The starting design was a 119-residue nanobody set against a bacterial toxin 50 domain-containing protein from Streptobacillus felis.

Target sequence: MRELSKKEVKIKYSKNEFNKLQKLDNKTKIRKIESVDSLESAKKFFLERVRPETINKMENGAITGVGYNGETYTIRDYSKMGDQPVTIDINGNGFSNNKIKFIKK

Starting nanobody: QVQLVESGGGLVQAGGSLRLSCAASGSSPNYNKVGWYRQAPGKQRELVAAIIDEDLTAYADSVKGRFTISRDNAKNTVYLQMNSLKPGDTAVYYCNLKRERRGRFVDYWGQGTQVTVSS

Modelled complex:
């Protein structure tokens, strides 16, 4: 249990952690996370990785936040329009329009 | 024009609880972000808790598990339930409401309410 005092800290997310996720449609920059409640999974992922004071809703309806390494997370489609999965875009700090699709099982 | 009235501050023993309220006059229930901030003497104002949109809640690490933000849209009121208070929670607590108006964000701030936690 070498790492446990670090688990209470907000997650510092990196390209290496992104690359561990399963690819969607064989696309390197698009990964998936499956769960029974995809919106709650996306909220949890977002809240664990962004500084809470940076969270805002944009005029286009997207919700944004800044991570602890300076990357920007964007939740599009927060209001669950259509059949599309909830998507988080990640940019900055080595990310270039990387996406995570949160898919309901 | 929105006016914010904060209440519920005061002196409390460590381990105790307080509930702060922030009542908004003439406001819409659809704020983009509602939140509580605090400022201790000699420190920068910091976020304590926020509700973004209708239901995304965020907390500063120092208060997670102890504080709960909520709102009652029928009363145009935002609450901060503060449990297990510590001397380090001593500060002036400010309510903040952010809304979009004609393509711009407008912030509204209360005058603040003092919370003092004694050991």
């Amino acid at each position: 249990m070498r790492e446990l005092s670090k688990k209470e800290v907000k997650i510092k997310y990196s390209k290496n952690e992104f690359n561990k996720l399963q690819k969607l449609d064989n696309k390197t920059k698009i990964r998936k996370i499956e769960s029974v409640d995809s919106l709650e999974s996306a909220k949890k992922f977002f809240l664990e990785r962004v500084r809470p004071e940076t969270i805002n809703k944009m005029e286009n309806g997207a919700i944004t936040g800044v991570g602890y390494n300076g990357e920007t997370y964007t939740i599009r489609d927060y209001s669950k329009m259509g059949d599309q999965p909830v998507t988080i875009d990640i940019n900055g700090n080595g990310f270039s329009n990387n996406k995570i699709k949160f898919i309901k099982k | 024009q929105v006016q914010l009235v904060e209440s519920g501050g005061g002196l409390v023993q460590a381990g105790g609880s307080l509930r702060l309220s922030c009542a908004a006059s003439g406001s819409s229930p659809n704020y983009n972000k509602v939140g509580w901030y605090r400022q201790a003497p000699g420190k920068q104002r910091e976020l304590v808790a926020a509700i973004i949109d209708e239901d995304l809640t965020a907390y500063a690490d120092s208060v997670k598990g102890r504080f709960t933000i909520s709102r009652d849209n029928a009363k145009n009121t935002v609450y901060l339930q503060m449990n297990s208070l510590k001397p380090g929670d001593t500060a002036v607590y400010y309510c903040n409401l952010k809304r979009e108006r004609r393509g711009r964000f407008v912030d509204y701030w209360g005058q603040g309410t003092q919370v003092t936690v004694s050991s």

Both chains are numbered sequentially, with no antibody numbering scheme. Structures were computed, not measured, as was every judgment of whether a change strengthened, weakened or preserved binding.

CDR2 lay across the target's helix and strand residues: I52 met target I55, L56 met target K43, L47 and I63, and D53 and D55 formed salt bridges with target K57 and K43. In CDR1, K33 hydrogen-bonded to the backbone of target I55. In CDR3, F105 rested against target M58 and E59, with E100 near that same glutamate. The nanobody's framework reached target P52, E53 and K10. Each variant was built on, and compared with, the best design so far, called the template.

## Variant 1: I52Y/F105V

The nanobody's I52 touched target I55, and its F105 covered target M58 and E59. The computed call for I52Y/F105V was that binding went sharply down. No reliable docking emerged. Crowding at 52 or lost aromatic surface at 105 could have been responsible.

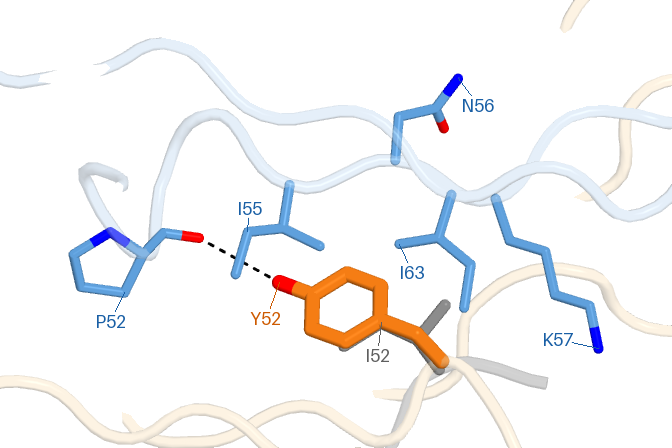
I52Y near target I55, K57 and I63, with the old side chain gray, the new one orange and target residues blue. Throughout, dashed lines are the polar contacts of just the one model drawn; the text goes by what most predictions agree on, which may be fewer bonds.

## Variant 2: N30D/K98R

N30 in CDR1 had no lasting target contact, while K98 in CDR3 grazed target N56. For this mutant, predicted binding was enhanced, and it became the template. R98 hydrogen-bonded to target N56, nanobody E100 gained contact with target M58, and the backbone of R102 bonded to target E59. D30 stayed off the interface. Arginine's reach and extra donors offered the likelier explanation, though the pair did not separate the replacements.

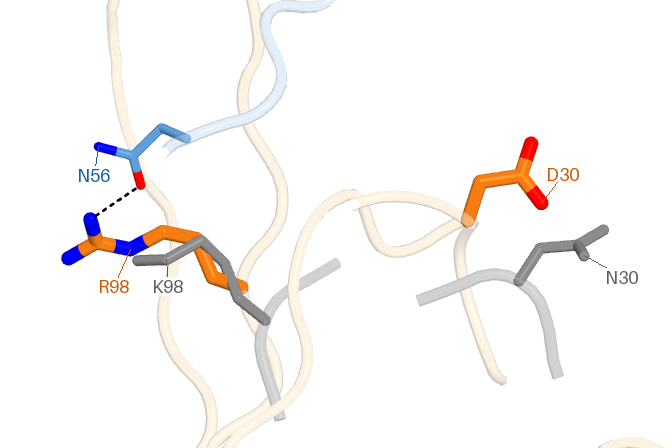
K98R and N30D, shown with target N56.

## Variant 3: I52Y/E100I

I52 now lay against target I55, K57 and I63. E100 touched target M58 and E59 and hydrogen-bonded to the E59 backbone, despite their like charges. As a result of I52Y/E100I, predicted affinity was lost, and the template stood. Y52 bonded to the backbone of target I55 but left I63, while nanobody K33 lost its own bond to that backbone, suggesting displacement. I100 kept the surface contact without the hydrogen bond, and D55 lost its salt bridge to target K43.

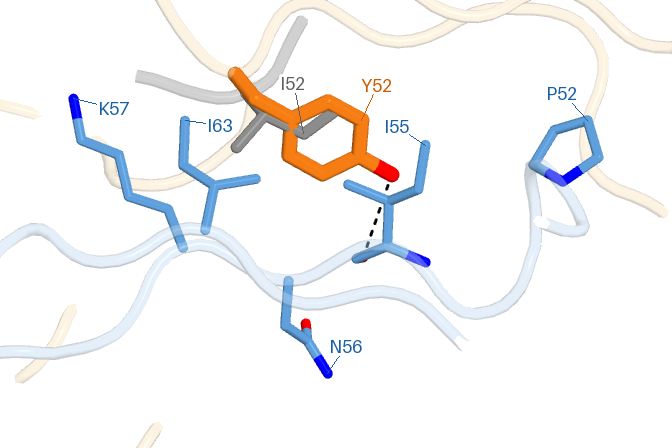
I52Y beside target I55, N56, K57 and I63.

## Variant 4: L56Y/R98Q

L56 sat among target K43, F46, L47 and I63, and R98 bonded to target N56. Here the prediction put binding far down, with no dependable placement of the nanobody. Tyrosine may have brought a hydroxyl into a largely nonpolar site, or glutamine may have fallen short of N56.

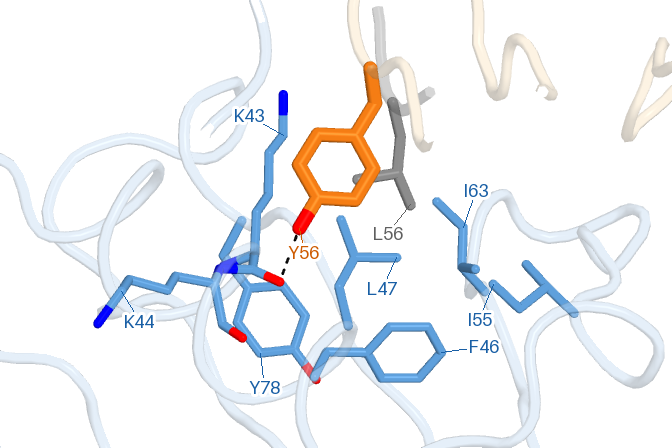
L56Y among target K43, F46, L47, I63 and Y78.

## Variant 5: E100D

E100 lay along target M58 and E59, bonding to the latter's backbone. With the E100D mutant, modelled binding was about preserved, and the template kept its glutamate. Aspartate made the same contacts, including the like-charge approach to E59. Apparently either acid could accept the backbone hydrogen bond.

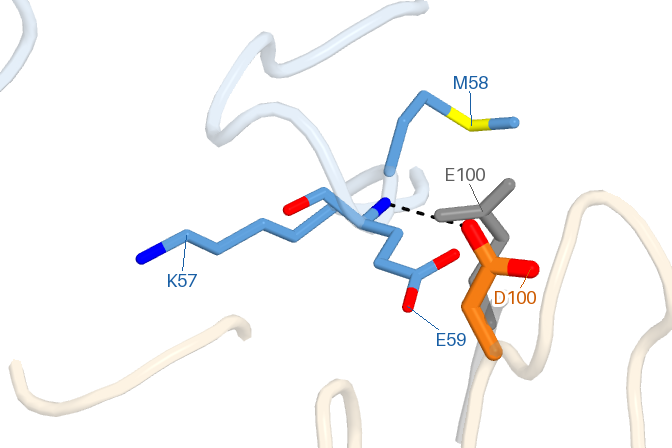
E100D beside target K57, M58 and E59.

## Variant 6: D53Y

D53 in CDR2 leaned on target K57 and formed a salt bridge with it. Through D53Y, predicted affinity was gained, and the replacement entered the template. Tyrosine kept contact with K57, spread onto target G61, I63 and Y78, and hydrogen-bonded to the G61 backbone. Nanobody D55 gained a backbone bond to target K43, although CDR3 gave up some contact with target E59. A ring covering the strand surface, with its hydroxyl anchored, seemed worth more than an ion pair that water could readily replace.

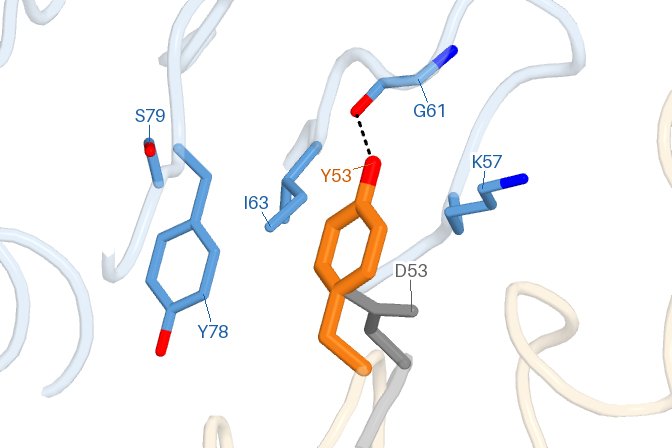
D53Y with target K57, G61, I63 and Y78.

## Variant 7: Y53T/E54M

Y53 spanned target K57, G61, I63 and Y78, while its neighbor E54 only brushed target K80. The computed verdict on Y53T/E54M was binding steeply down. Threonine still touched K57 and I63 but reached neither G61 nor Y78, and M54 found no regular partner. Losing the ring and its hydrogen bond was the probable cause, though methionine may have contributed.

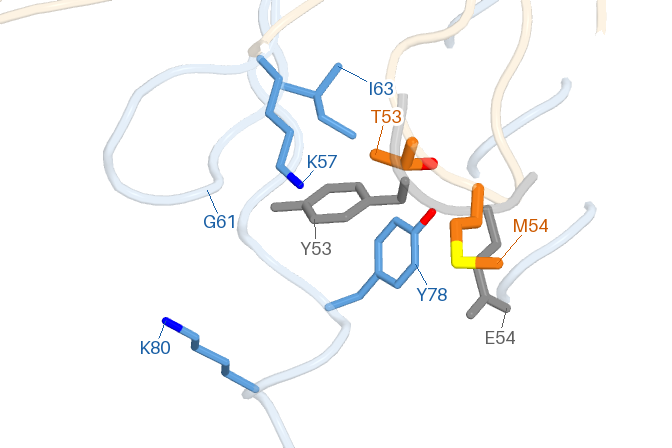
Y53T and E54M with target K57, G61, I63, Y78 and K80.

## Variant 8: R102K/F105L

In CDR3, R102 skimmed target E59, and F105 lay over target N56 and M58. This mutant's predicted binding was greatly diminished, and the model could not settle on a complex. Both replacements were conservative, but leucine lacks the flat face that may have suited M58, and lysine offers fewer hydrogen bonds than arginine.

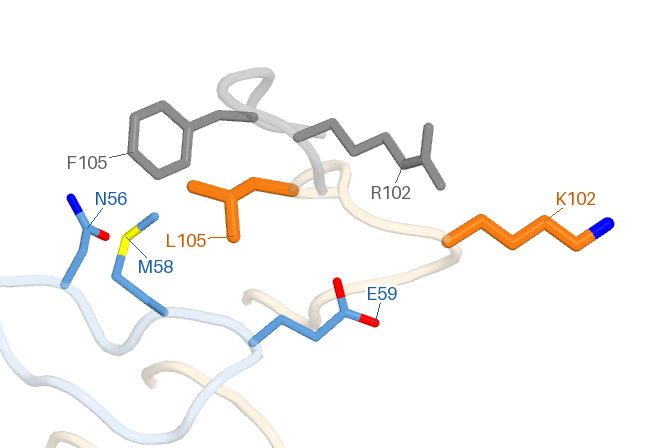
F105L and R102K near target N56, M58 and E59.

## Variant 9: E100Y

E100 touched target M58 and still bonded to the backbone of target E59. As a result of E100Y, much predicted affinity was lost. Tyrosine contacted both residues but made no such bond, and nanobody R101 came away from E59. Taken with the aspartate and isoleucine variants, this suggested that the hydrogen bond mattered more than relieving the charge repulsion.

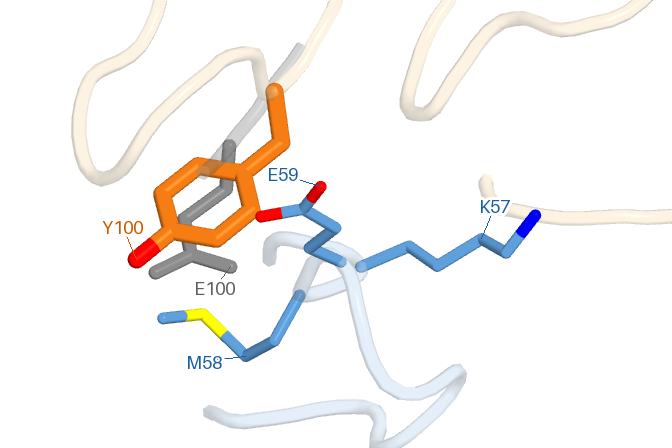
E100Y beside target K57, M58 and E59.

## Variant 10: I52K

I52 was tucked against target N56, K57 and I63. The call for I52K was predicted binding far down, with no credible docked arrangement. A positive charge beside target K57 and the nonpolar I63 was probably a poor exchange for a compact hydrophobic side chain.

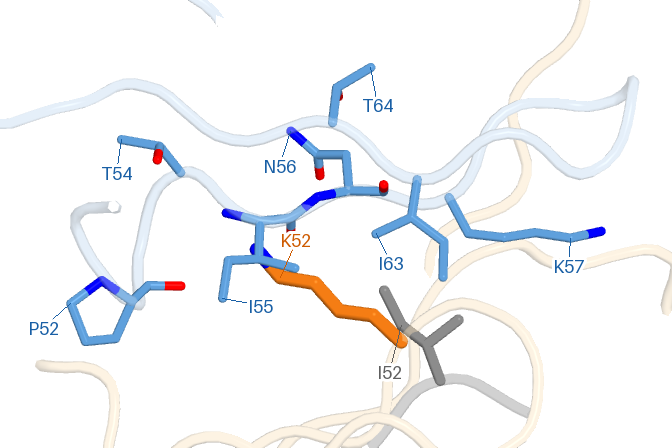
I52K, laid onto the template's pose, near target I55, N56, K57 and I63.

## Variant 11: I52F/R101T

I52 contacted target N56, K57 and I63, and R101 in CDR3 lay against target E59. In the double mutant, computed binding was severely diminished, and its position on the target was uncertain. Phenylalanine, like tyrosine, may have been too bulky at 52, but threonine also removed a positive charge beside E59.

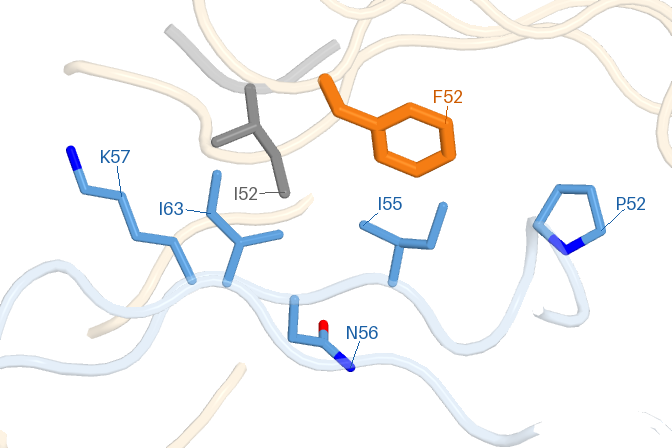
I52F near target I55, N56, K57 and I63.

## Variant 12: R98K

R98 hydrogen-bonded to target N56, and this replacement restored the original lysine while keeping D30. With R98K, predicted affinity was lost by a wide margin. Lysine made only glancing contact with N56, and nanobody I52 and R101 lost touch with target N56 and E59, respectively. Since the charge was unchanged, the guanidinium group's hydrogen bonding probably mattered, which supported crediting arginine for the gain in variant 2.

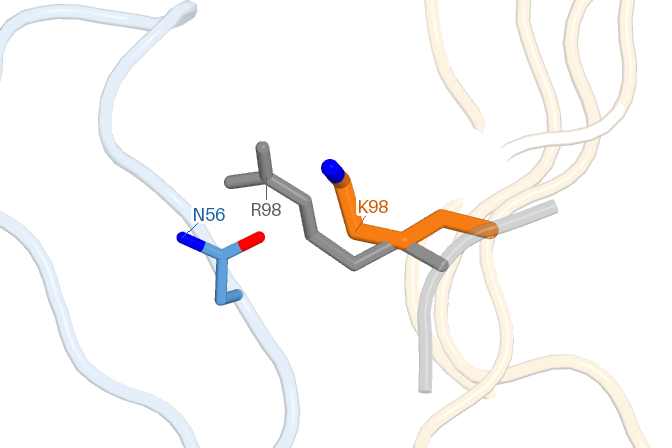
R98K beside target N56.

## Variant 13: K33V

K33 in CDR1 rested on target I55 and hydrogen-bonded to its backbone. For K33V, the calculation had binding heavily down and yielded no trustworthy complex. Valine is short and has no side-chain donor, so it presumably left the I55 carbonyl without its partner.

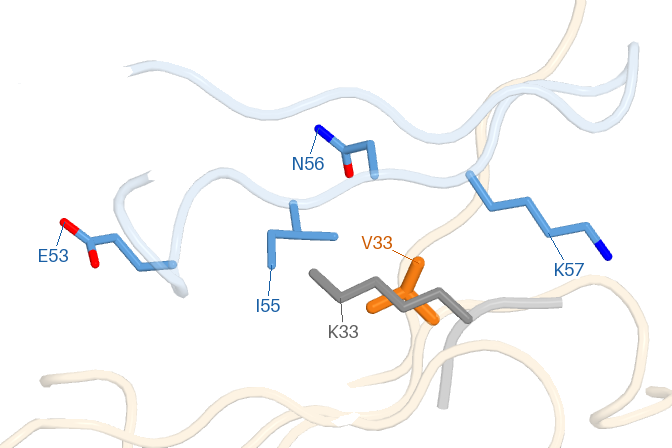
K33V near target E53, I55, N56 and K57.

## Variant 14: E54D/L56P

E54 lay at the fringe of target K80, while L56 nestled among target K43, L47, I63 and Y78. The mutant's expected binding was strongly diminished, and no consistent docking was found. Proline was the likelier culprit, since it would both underfill the site and constrain the CDR2 backbone, but it was not tested alone.

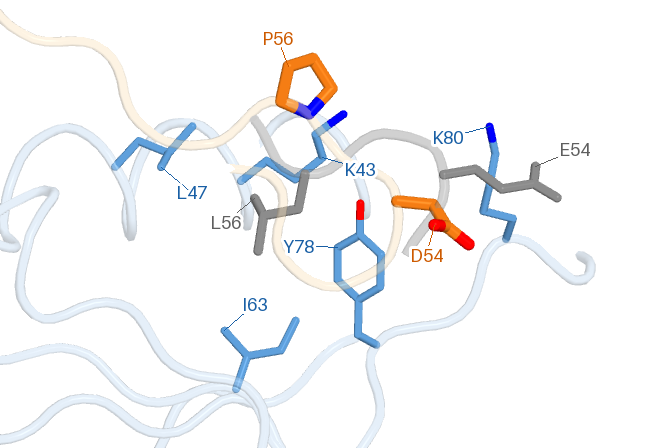
L56P and E54D, laid onto the template's pose, with target K43, L47, I63, Y78 and K80.

## Variant 15: P29R/V34E

Neither P29 nor V34, both in CDR1, made persistent contact with the target. As a result of P29R/V34E, a great deal of predicted affinity was lost. The new residues also stayed clear, while nanobody I52 and R101 lost contact with target N56 and E59. Direct contacts did not explain this. Position 34 usually faces a nanobody's core, so a charge there may have unsettled the loops.

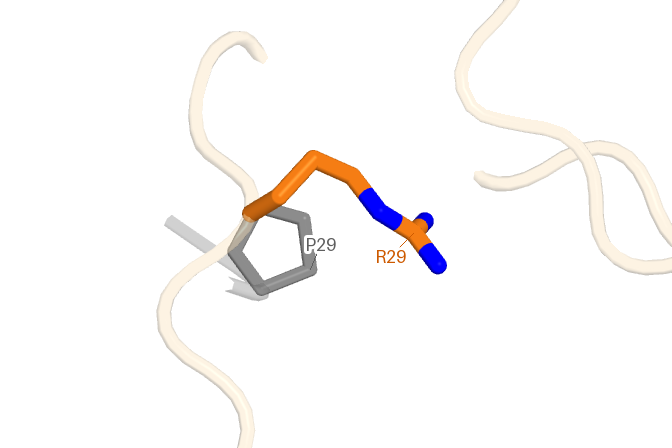
P29R, with no target residue close enough to be drawn.

## Variant 16: D55N/F105L

D55 held target K43 through a salt bridge and a backbone hydrogen bond, bonded to target Y78, and lay near target K80 and E40. F105 covered target N56 and M58. The predicted call was binding well down, without a convincing bound model. Asparagine gave up a charge suited to the nearby lysines, but F105L had also featured in variant 8, so the cause remained open.

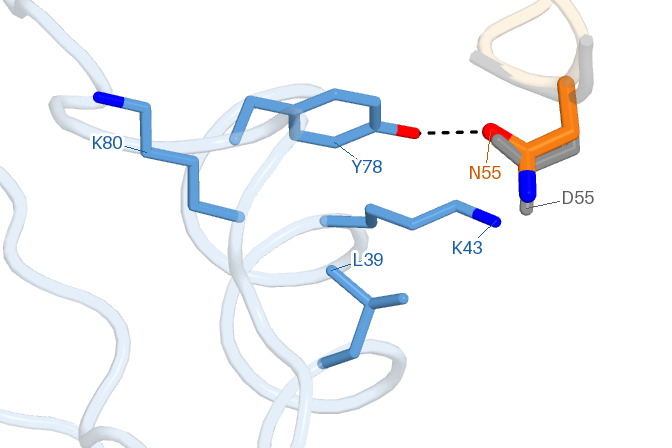
D55N near target L39, K43, Y78 and K80.

## Variant 17: Y31Q/L56F

Y31 in CDR1 bonded to target K57 through its own backbone, and L56 contacted target K43, L47, I63 and Y78. For this mutant, predicted binding was enhanced, and it became the template. Q31 kept the backbone bond. F56 retained leucine's partners and added target F46, I55 and I75, while nanobody K33 gained a hydrogen bond to target N56. Fuller occupation of the hydrophobic pocket was the likely reason, although neither replacement was isolated. The ring also lacked the hydroxyl that may have hampered L56Y.

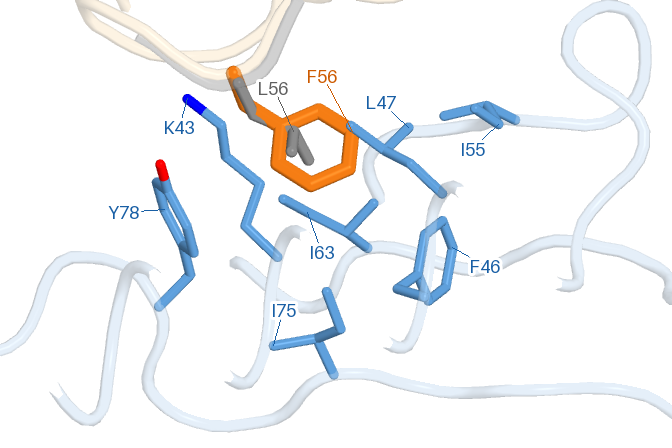
L56F among target K43, F46, L47, I55, I63, I75 and Y78.

## Variant 18: I52Y/F56L

I52 touched target K57 and I63, and F56 filled the pocket lined by target F46, L47, I55 and I75. Following I52Y/F56L, predicted affinity was largely lost, and the nanobody could not be placed with any assurance. Leucine had been accommodated in earlier templates, which pointed toward tyrosine at 52, though the smaller pocket residue may have added to the cost.

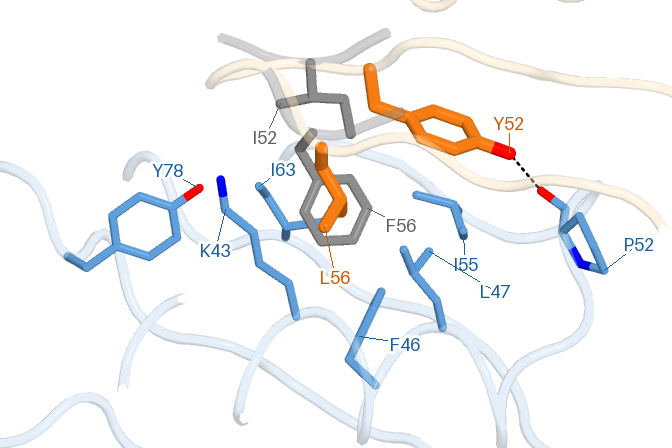
F56L and I52Y with target F46, L47, P52, I55, I63 and Y78.

## What the target favored

The best design was variant 17, carrying N30D/Y31Q/D53Y/L56F/K98R. Its predicted binding was far better than the start's, and its interface was modelled with confidence.

Final nanobody: QVQLVESGGGLVQAGGSLRLSCAASGSSPDQNKVGWYRQAPGKQRELVAAIIYEDFTAYADSVKGRFTISRDNAKNTVYLQMNSLKPGDTAVYYCNLRRERRGRFVDYWGQGTQVTVSS

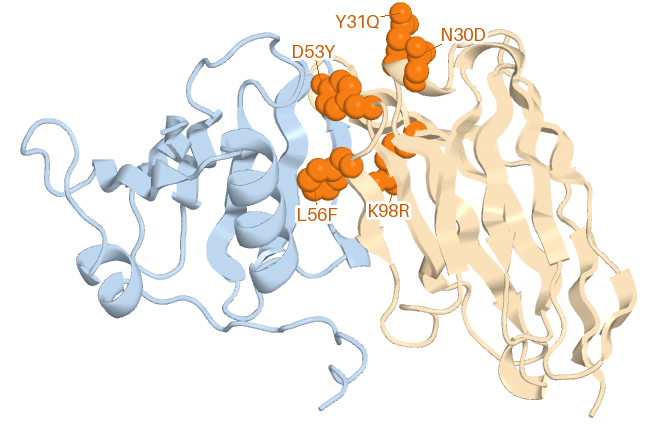
The final complex, with the target pale blue, the nanobody pale orange and side chains that differ from the start as orange spheres.

The predictions favored a nonpolar CDR2 center: phenylalanine at 56 in the pocket between the target's helix and strands, tyrosine at 53 reaching the backbone of target G61, and a compact isoleucine at 52 against target K57 and I63.

Around it, they favored well-placed hydrogen bonds: K33 to target I55 and N56, R98 to target N56, and glutamate or aspartate at 100 to the backbone of target E59. Single replacements supported the choices at 33, 52, 53, 98 and 100. The case for F56, for D55 beside target K43 and Y78, for R101 paired with target E59, and for F105 over target M58 rested on contacts and double variants. Framework L47 against target P52 and E53, and salt bridges from D61 and K64 to target K10 and E8, went untested.

The predictions disfavored lysine at 52 or 98, valine at 33 and tyrosine at 100. With less certainty, they also argued against rings at 52, smaller residues at 53 or 105, proline or tyrosine at 56, and a charge at 34.